A tryptophan, flanked by a tyrosine and a leucine, sits in the helical binding site of this target, a chemoreceptor zinc-binding protein from Spirosoma (possibly a single domain of it).

Target sequence: MHCRKNDPHRVEQRTGQEDLLAYWLTAIAEFHSLHTQLSDCLAVHNHSLTSSPETAQWIGQCSVRQVKTLIATMHNELEALLNDANQFERLTKREGYEQLATHVNHVRHLNQQAKTLLCLASLPTG

Starting binder, an 83-residue, three-helix miniprotein: SEEYKKKLRKELIENIFKAAGYEMDEDKAMKIEDKKEREKKIKKLKEKYEIEKDLIKEKIKILGIEGLKEIIKELIKKLKKIL

Structure prediction before any mutation:
Amino acid sequence: MHCRKNDPHRVEQRTGQEDLLAYWLTAIAEFHSLHTQLSDCLAVHNHSLTSSPETAQWIGQCSVRQVKTLIATMHNELEALLNDANQFERLTKREGYEQLATHVNHVRHLNQQAKTLLCLASLPTG
Amino acid sequence: SEEYKKKLRKELIENIFKAAGYEMDEDKAMKIEDKKEREKKIKKLKEKYEIEKDLIKEKIKILGIEGLKEIIKELIKKLKKIL
Repeated sequence: MHCRKNDPHRVEQRTGQEDLLAYWLTAIAEFHSLHTQLSDCLAVHNHSLTSSPETAQWIGQCSVRQVKTLIATMHNELEALLNDANQFERLTKREGYEQLATHVNHVRHLNQQAKTLLCLASLPTG
Repeated sequence: SEEYKKKLRKELIENIFKAAGYEMDEDKAMKIEDKKEREKKIKKLKEKYEIEKDLIKEKIKILGIEGLKEIIKELIKKLKKIL
């Protein structure tokens, strides 16, 4: 069973500012939940380690390294989101629309990667 | 009033997290093996998502830019607390 990919074109529309803003806010909330789930997944794995070093590098069919890397990448994106908050007035004007849409697409891309890793982590090892 | 705006901001945060939750629940429902059960669950989740999205858009119109600035700062603060 393959995990579903989000359609990146959902946030490229320029006809509805409220739509773009709703997508942005929802993407941030999803980002929060997925970061928490990835972190919890890693924490549970670390607490249950009683086996060989080779098996310690896997959570289901997902590499521990991939999970750690994505968590770090999502943490760096948080810094970019803070910078956007300081520019919120500019981003909500017509001139900022493209930049906001680009940022929403970046967050949604990271969210999709997190969903993929969580899906792999839920599969039996092997 | 400020009390009304504070109530609306609290409600908007709840709408945002419910919408995100329904979207993520849709992803989980895609794993259901029975096609009829899967399609029924996904349709119901999409309907709930659209209700919350409409409420989010309406509250965005009422609160304006200043209210949204506060919402975004609060969301980012929640993210930083995880770290």

All structures and changes in binding described here are computed predictions, unconfirmed by experiment. Each variant carries replacements in the binder and is compared with the template, the best design up to that point.

## Variant 1

Binder Ile56 rests on target Ala22, and binder Lys69 grazes target Ala85. What does I56V/K69E do?

It is predicted to be strongly deleterious, and the template stays. No reliable binding pose emerges, so contacts cannot explain the loss.

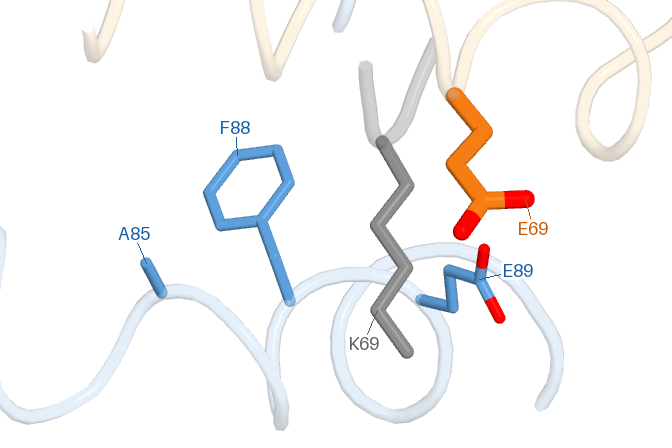
K69E near target Ala85, Phe88 and Glu89, with the old side chain gray, the new one orange and target residues blue. Throughout, dashed lines are the polar contacts of just the one model drawn; some don't hold up in repeat predictions, and the text doesn't count them.

## Variant 2

Binder Glu26 has no stable partner, while Lys31 brushes target Cys119 and Leu68 brushes target Leu21 and Leu25. How does E26R/K31M/L68A fare?

Predicted affinity decreases sharply. Met31 packs against target Cys119, but Ala68 reaches only target Leu21, and binder Glu23 loses its salt bridge to target Arg108. Alanine may be too small for this leucine patch.

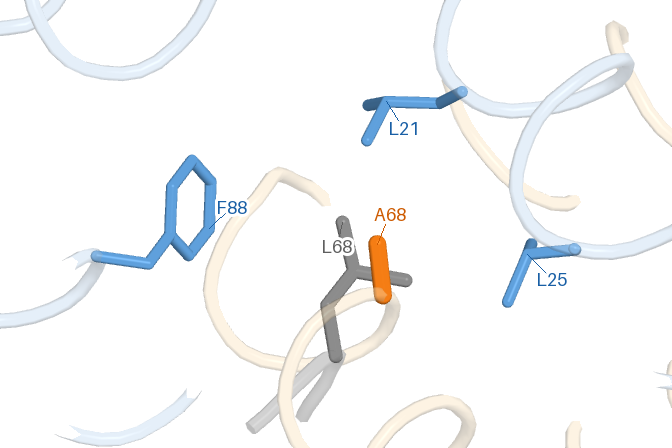
L68A with target Leu21, Leu25 and Phe88.

## Variant 3

What follows from I71L/L75F, where Ile71 skims target Leu25 and Leu75 sits against target Ile28?

The pair is predicted to be neutral and is not kept. Leu71 behaves as before, while Phe75 spreads across target Leu25, Ile28 and Ala29. Other binder residues both gain and lose packing, so the effects may cancel.

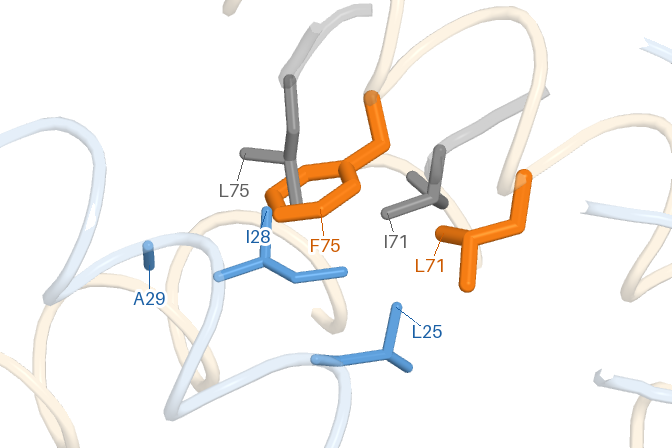
I71L/L75F with target Leu25, Ile28 and Ala29.

## Variant 4

Binder Met30 makes no lasting contact, and Lys69 only just reaches target Ala85. What is expected of M30D/K69F?

It scores far below the template. The binder cannot be placed with confidence, leaving the cause unknown.

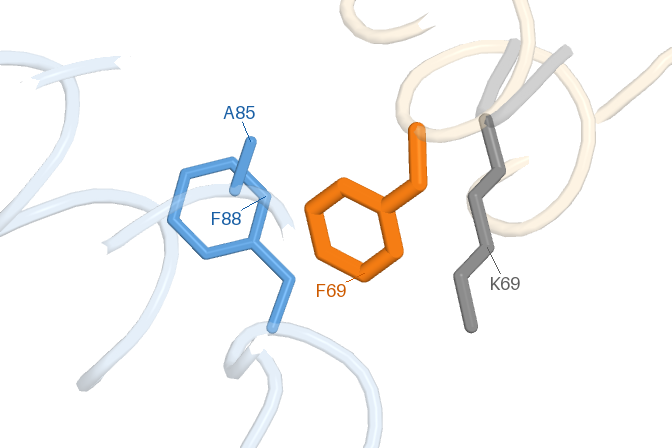
K69F with target Ala85 and Phe88.

## Variant 5

Binder Asp27 forms a salt bridge with target Lys115 but lies near the like-charged target Glu30; binder Glu26 is unengaged. How does E26Q/D27L compare?

The modelled interface deteriorates greatly. Gln26 remains unengaged, and Leu27 merely grazes target Leu34, Gln37, Lys115 and Leu118. Leucine cannot pair with the lysine's charge, which probably contributes.

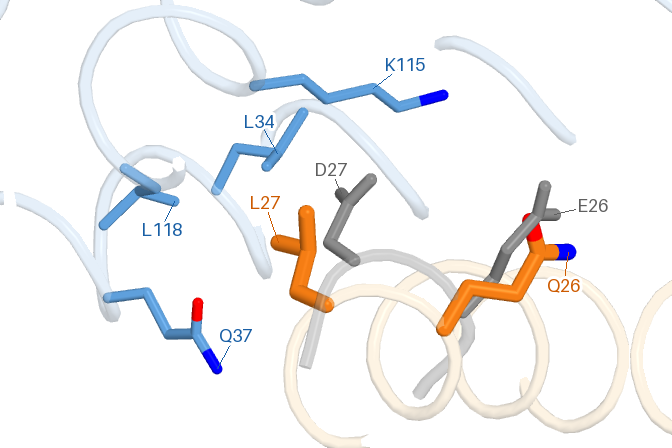
E26Q/D27L with target Leu34, Gln37, Lys115 and Leu118, the old binder overlaid on the new pose.

## Variant 6

Binder Glu23 pairs with target Arg108 close to target Glu30, and Ile60 covers target Leu21 and Leu25. What happens with E23M/I60M?

Predicted affinity decreases steeply. Met23 lies against target Thr26, and Met60 retains only target Leu21. The lost salt bridge or the reduced leucine packing may outweigh any relief from charge repulsion.

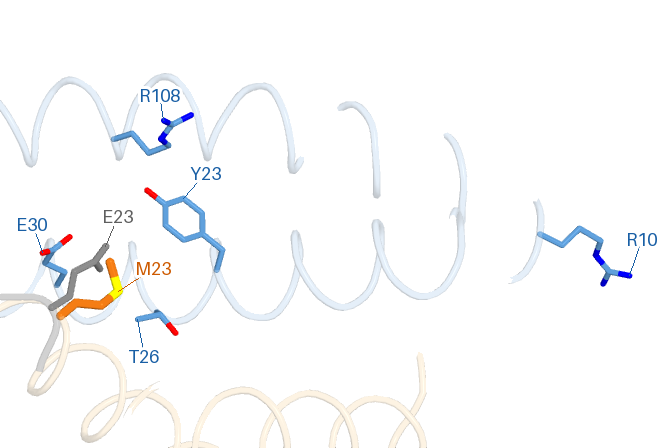
E23M with target Thr26, Glu30 and Arg108.

## Variant 7

Binder Lys53 makes a salt bridge to target Asp19 and a hydrogen bond to target Tyr23, while Ile82 packs against target His32 and His35. Where does K53H/I82S land?

It scores above the template and replaces it. His53 hydrogen-bonds to target Asp19 and packs against both it and Tyr23; Ser82 just brushes target His35. Histidine's compact polar ring may suit this spot, although neither replacement is tested alone. Binder Glu23 loses its bridge to target Arg108, so that link seems dispensable.

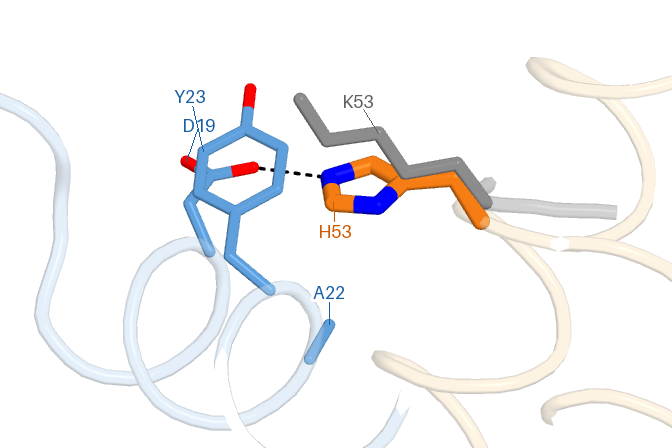
K53H with target Asp19, Ala22 and Tyr23.

## Variant 8

Binder Phe17 lies on target Ala29 and His32, and Ala19 lightly touches target Thr26. What does F17I/A19M bring?

It is predicted to be strongly deleterious. Met19 packs against target Tyr23 and Thr26, but Ile17 finds no stable contact, suggesting that the aromatic ring's reach matters.

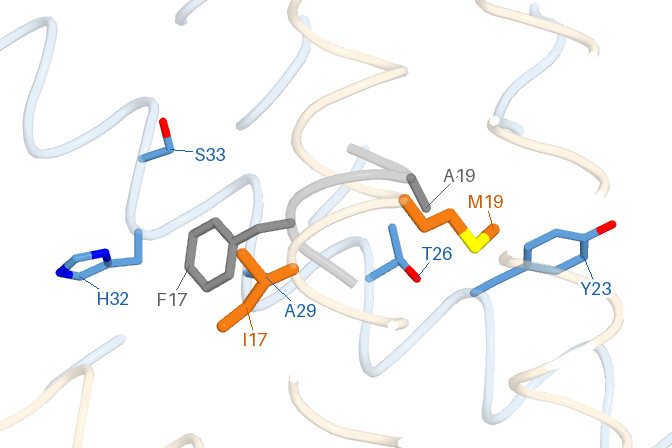
F17I/A19M with target Tyr23, Thr26, Ala29 and His32.

## Variant 9

In this template, Ile16 meets target Leu25 and Ala29, and Lys69 lies along target Phe88. How does I16V/K69F perform?

The modelled interface deteriorates. Val16 contacts target Leu25 and Thr26, and Phe69 contacts target Phe88, Gly96 and Tyr97. The binder shifts, and its Asp27 loses the bridge to target Lys115, so the new packing may come at the expense of the first helix.

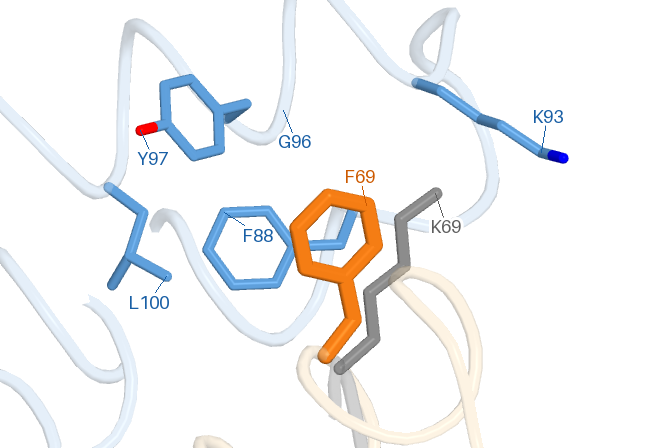
K69F with target Phe88, Gly96 and Tyr97, the old binder overlaid on the new pose.

## Variant 10

Binder Asp27 pairs with target Lys115 near target Glu30. Leu68 covers target Leu21 and Leu25, and Ile72 covers target Trp24, Leu25 and Phe88. What results from D27E/L68V/I72V?

Predicted affinity increases, making this the template. Glu27 hydrogen-bonds to target Gln112 and packs against target Lys115. Val68 adds target Trp24 to the two leucines, while Val72 meets target Trp24, Ile28 and Ala85. The longer acid may escape repulsion, and the valines may fit better around the tryptophan, but their contributions cannot be separated.

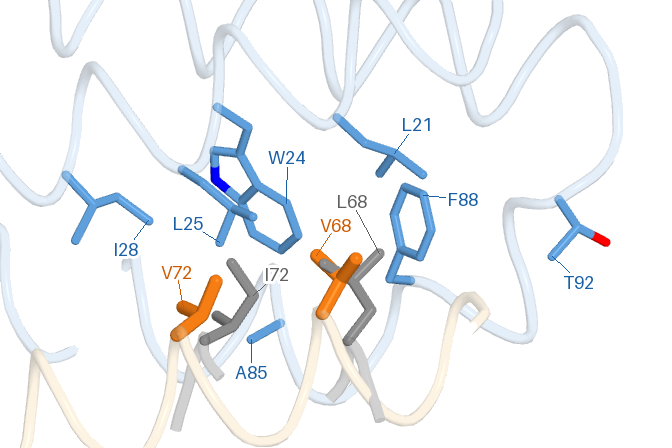
L68V/I72V with target Leu21, Trp24, Leu25, Ile28 and Ala85.

## Variant 11

Binder Phe17 contacts target Ala29 and His32, while binder Glu23 and Lys69 form salt bridges with target Arg108 and Glu89, respectively. What is the effect of F17K/E23Y/K69N?

It scores below the template. Lys17 has no lasting partner, Tyr23 rests on target Thr26, and Asn69 hydrogen-bonds to the backbone of target Ala85. The pose moves and binder Glu27 and His53 lose their hydrogen bonds, which may compound the loss of the phenylalanine.

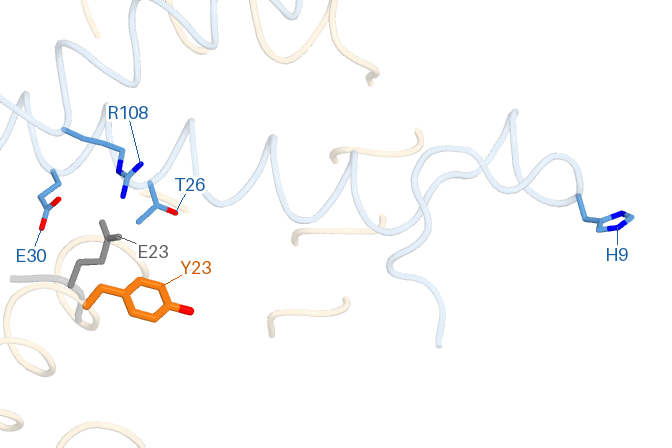
E23Y with target Thr26, Glu30 and Arg108.

## Variant 12

Binder Met24 packs against target Glu30, Ser33 and Leu34, and Met30 now grazes target His2 and Arg4. How does M24I/M30T turn out?

It is predicted to be beneficial and is carried forward. Ile24 contacts target Glu30, Leu34 and Lys115, while Thr30 makes no stable contact. The branched isoleucine may seat the helix better, though added packing on the binder's third helix could also help.

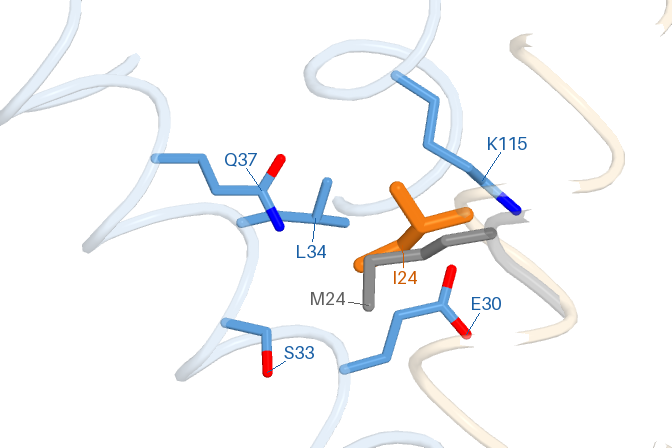
M24I with target Glu30, Ser33, Leu34 and Lys115.

## Variant 13

Binder Lys28 skims target Gln37 and Cys119, and Lys78 skims target His32. What comes of K28D/K78F?

Predicted affinity decreases greatly. Asp28 is unengaged, Phe78 still only grazes target His32, and binder Ile24 parts from target Lys115. These small contact changes do not explain so large a drop; removing two positive charges may matter.

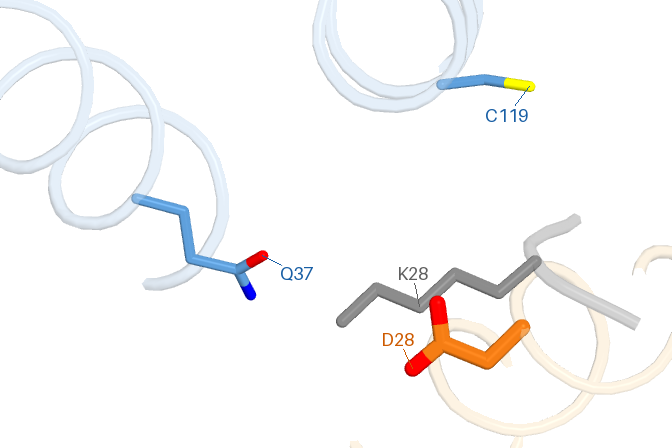
K28D with target Gln37 and Cys119.

## Variant 14

Binder Lys57 lies against target Glu18 and forms a salt bridge with target Asp19, while Ile65 rests on target Phe88 and Thr92. What does K57R/I65L change?

It is predicted to be neutral, and the template stands. Both new residues keep the same partners, probably because their chemistry is conserved.

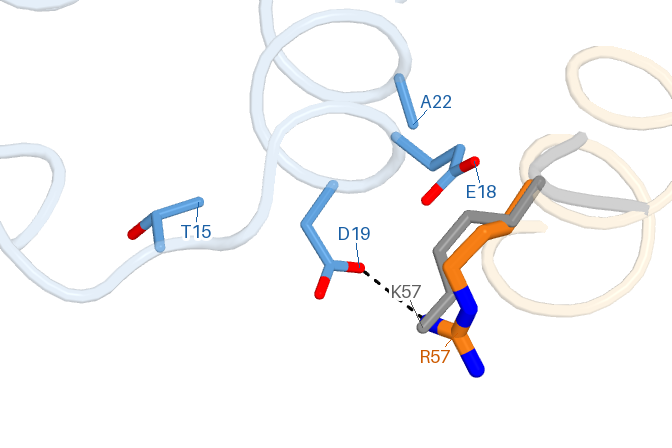
K57R with target Glu18 and Asp19.

## Variant 15

Binder Lys28 brushes target Gln37 and Cys119, and Lys69 packs against target Phe88 while pairing with target Glu89. How does K28T/K69N rank?

The modelled interface deteriorates. Thr28 grazes only target Cys119. Asn69 touches target Trp24 and Glu89 and hydrogen-bonds to the backbone of target Ala85, but forms no salt bridge. Every replacement of Lys69 accompanies a predicted loss, suggesting that its length and charge suit this site, though it is never changed alone.

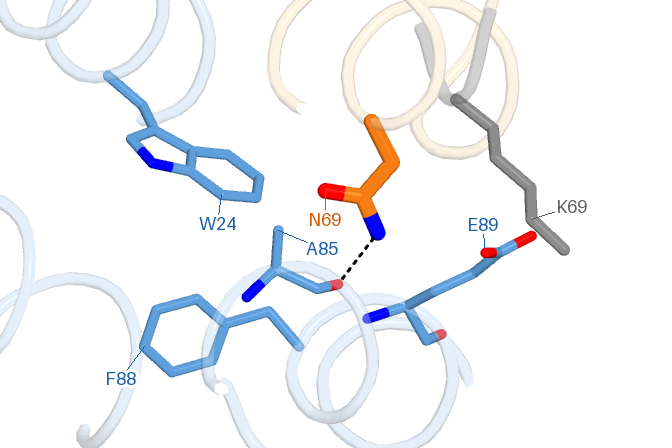
K69N with target Trp24, Ala85, Phe88 and Glu89.

## Variant 16

Binder Ala20 sits on target Ala29 and Glu30; Ile24 on target Glu30, Leu34 and Lys115; and Leu83 on target His35, His75 and Leu78. What does A20S/I24L/L83R yield?

It scores far below the template. Ser20 keeps the same partners, but Leu24 loses stable contact, and Arg83 only skims target His35, Ser39, Ile71 and His75. Binder Glu27 also loses its hydrogen bond. Weaker packing at two separate spots is a plausible cause.

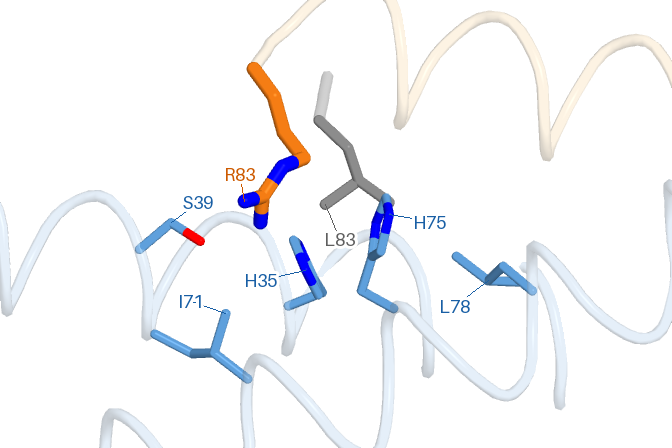
L83R with target His35, Ser39, Ile71, His75 and Leu78.

## What the target asks of a binder

The best design is variant 12, which accumulates K53H/I82S, D27E/L68V/I72V and M24I/M30T. It scores far above the starting binder, with a confidently modelled interface.

Final sequence: SEEYKKKLRKELIENIFKAAGYEIDEEKATKIEDKKEREKKIKKLKEKYEIEHDLIKEKIKILGIEGVKEIVKELIKKLKKSL

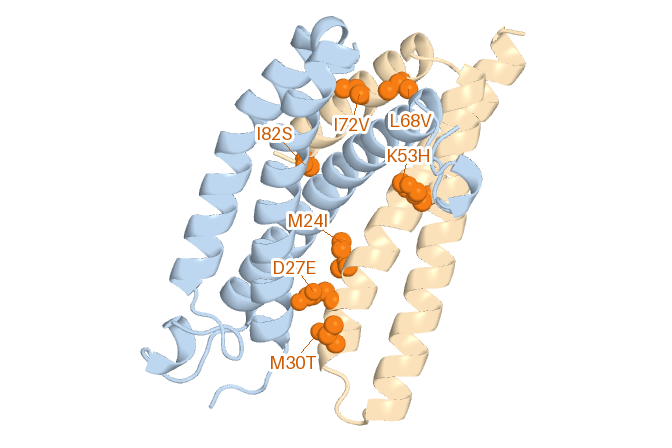
The final complex, with the target pale blue, the binder pale orange and side chains that differ from the start as orange spheres.

The predictions favor a hydrophobic center. Binder Ile16, Ile60, Val68, Val72 and Leu75 cover target Leu21, Trp24, Leu25 and Ile28, and binder Ile76, Leu79 and Leu83 extend the packing toward target Leu78 and Leu82. On the binder's first helix, they favor an aromatic Phe17, a small Ala20 and a branched Ile24.

At the edges, they favor matched polar groups: binder His53 and a positive residue at 57 for target Asp19, binder Glu27 for target Gln112 and Lys115, and binder Lys69 for target Phe88 and Glu89.

They disfavor variants that remove binder Phe17, Glu23, Lys28 or Lys69, shrink position 68 to alanine, put leucine at 24 or 27, or place arginine at 83. Because every variant combines replacements, each of these single-position preferences remains an inference.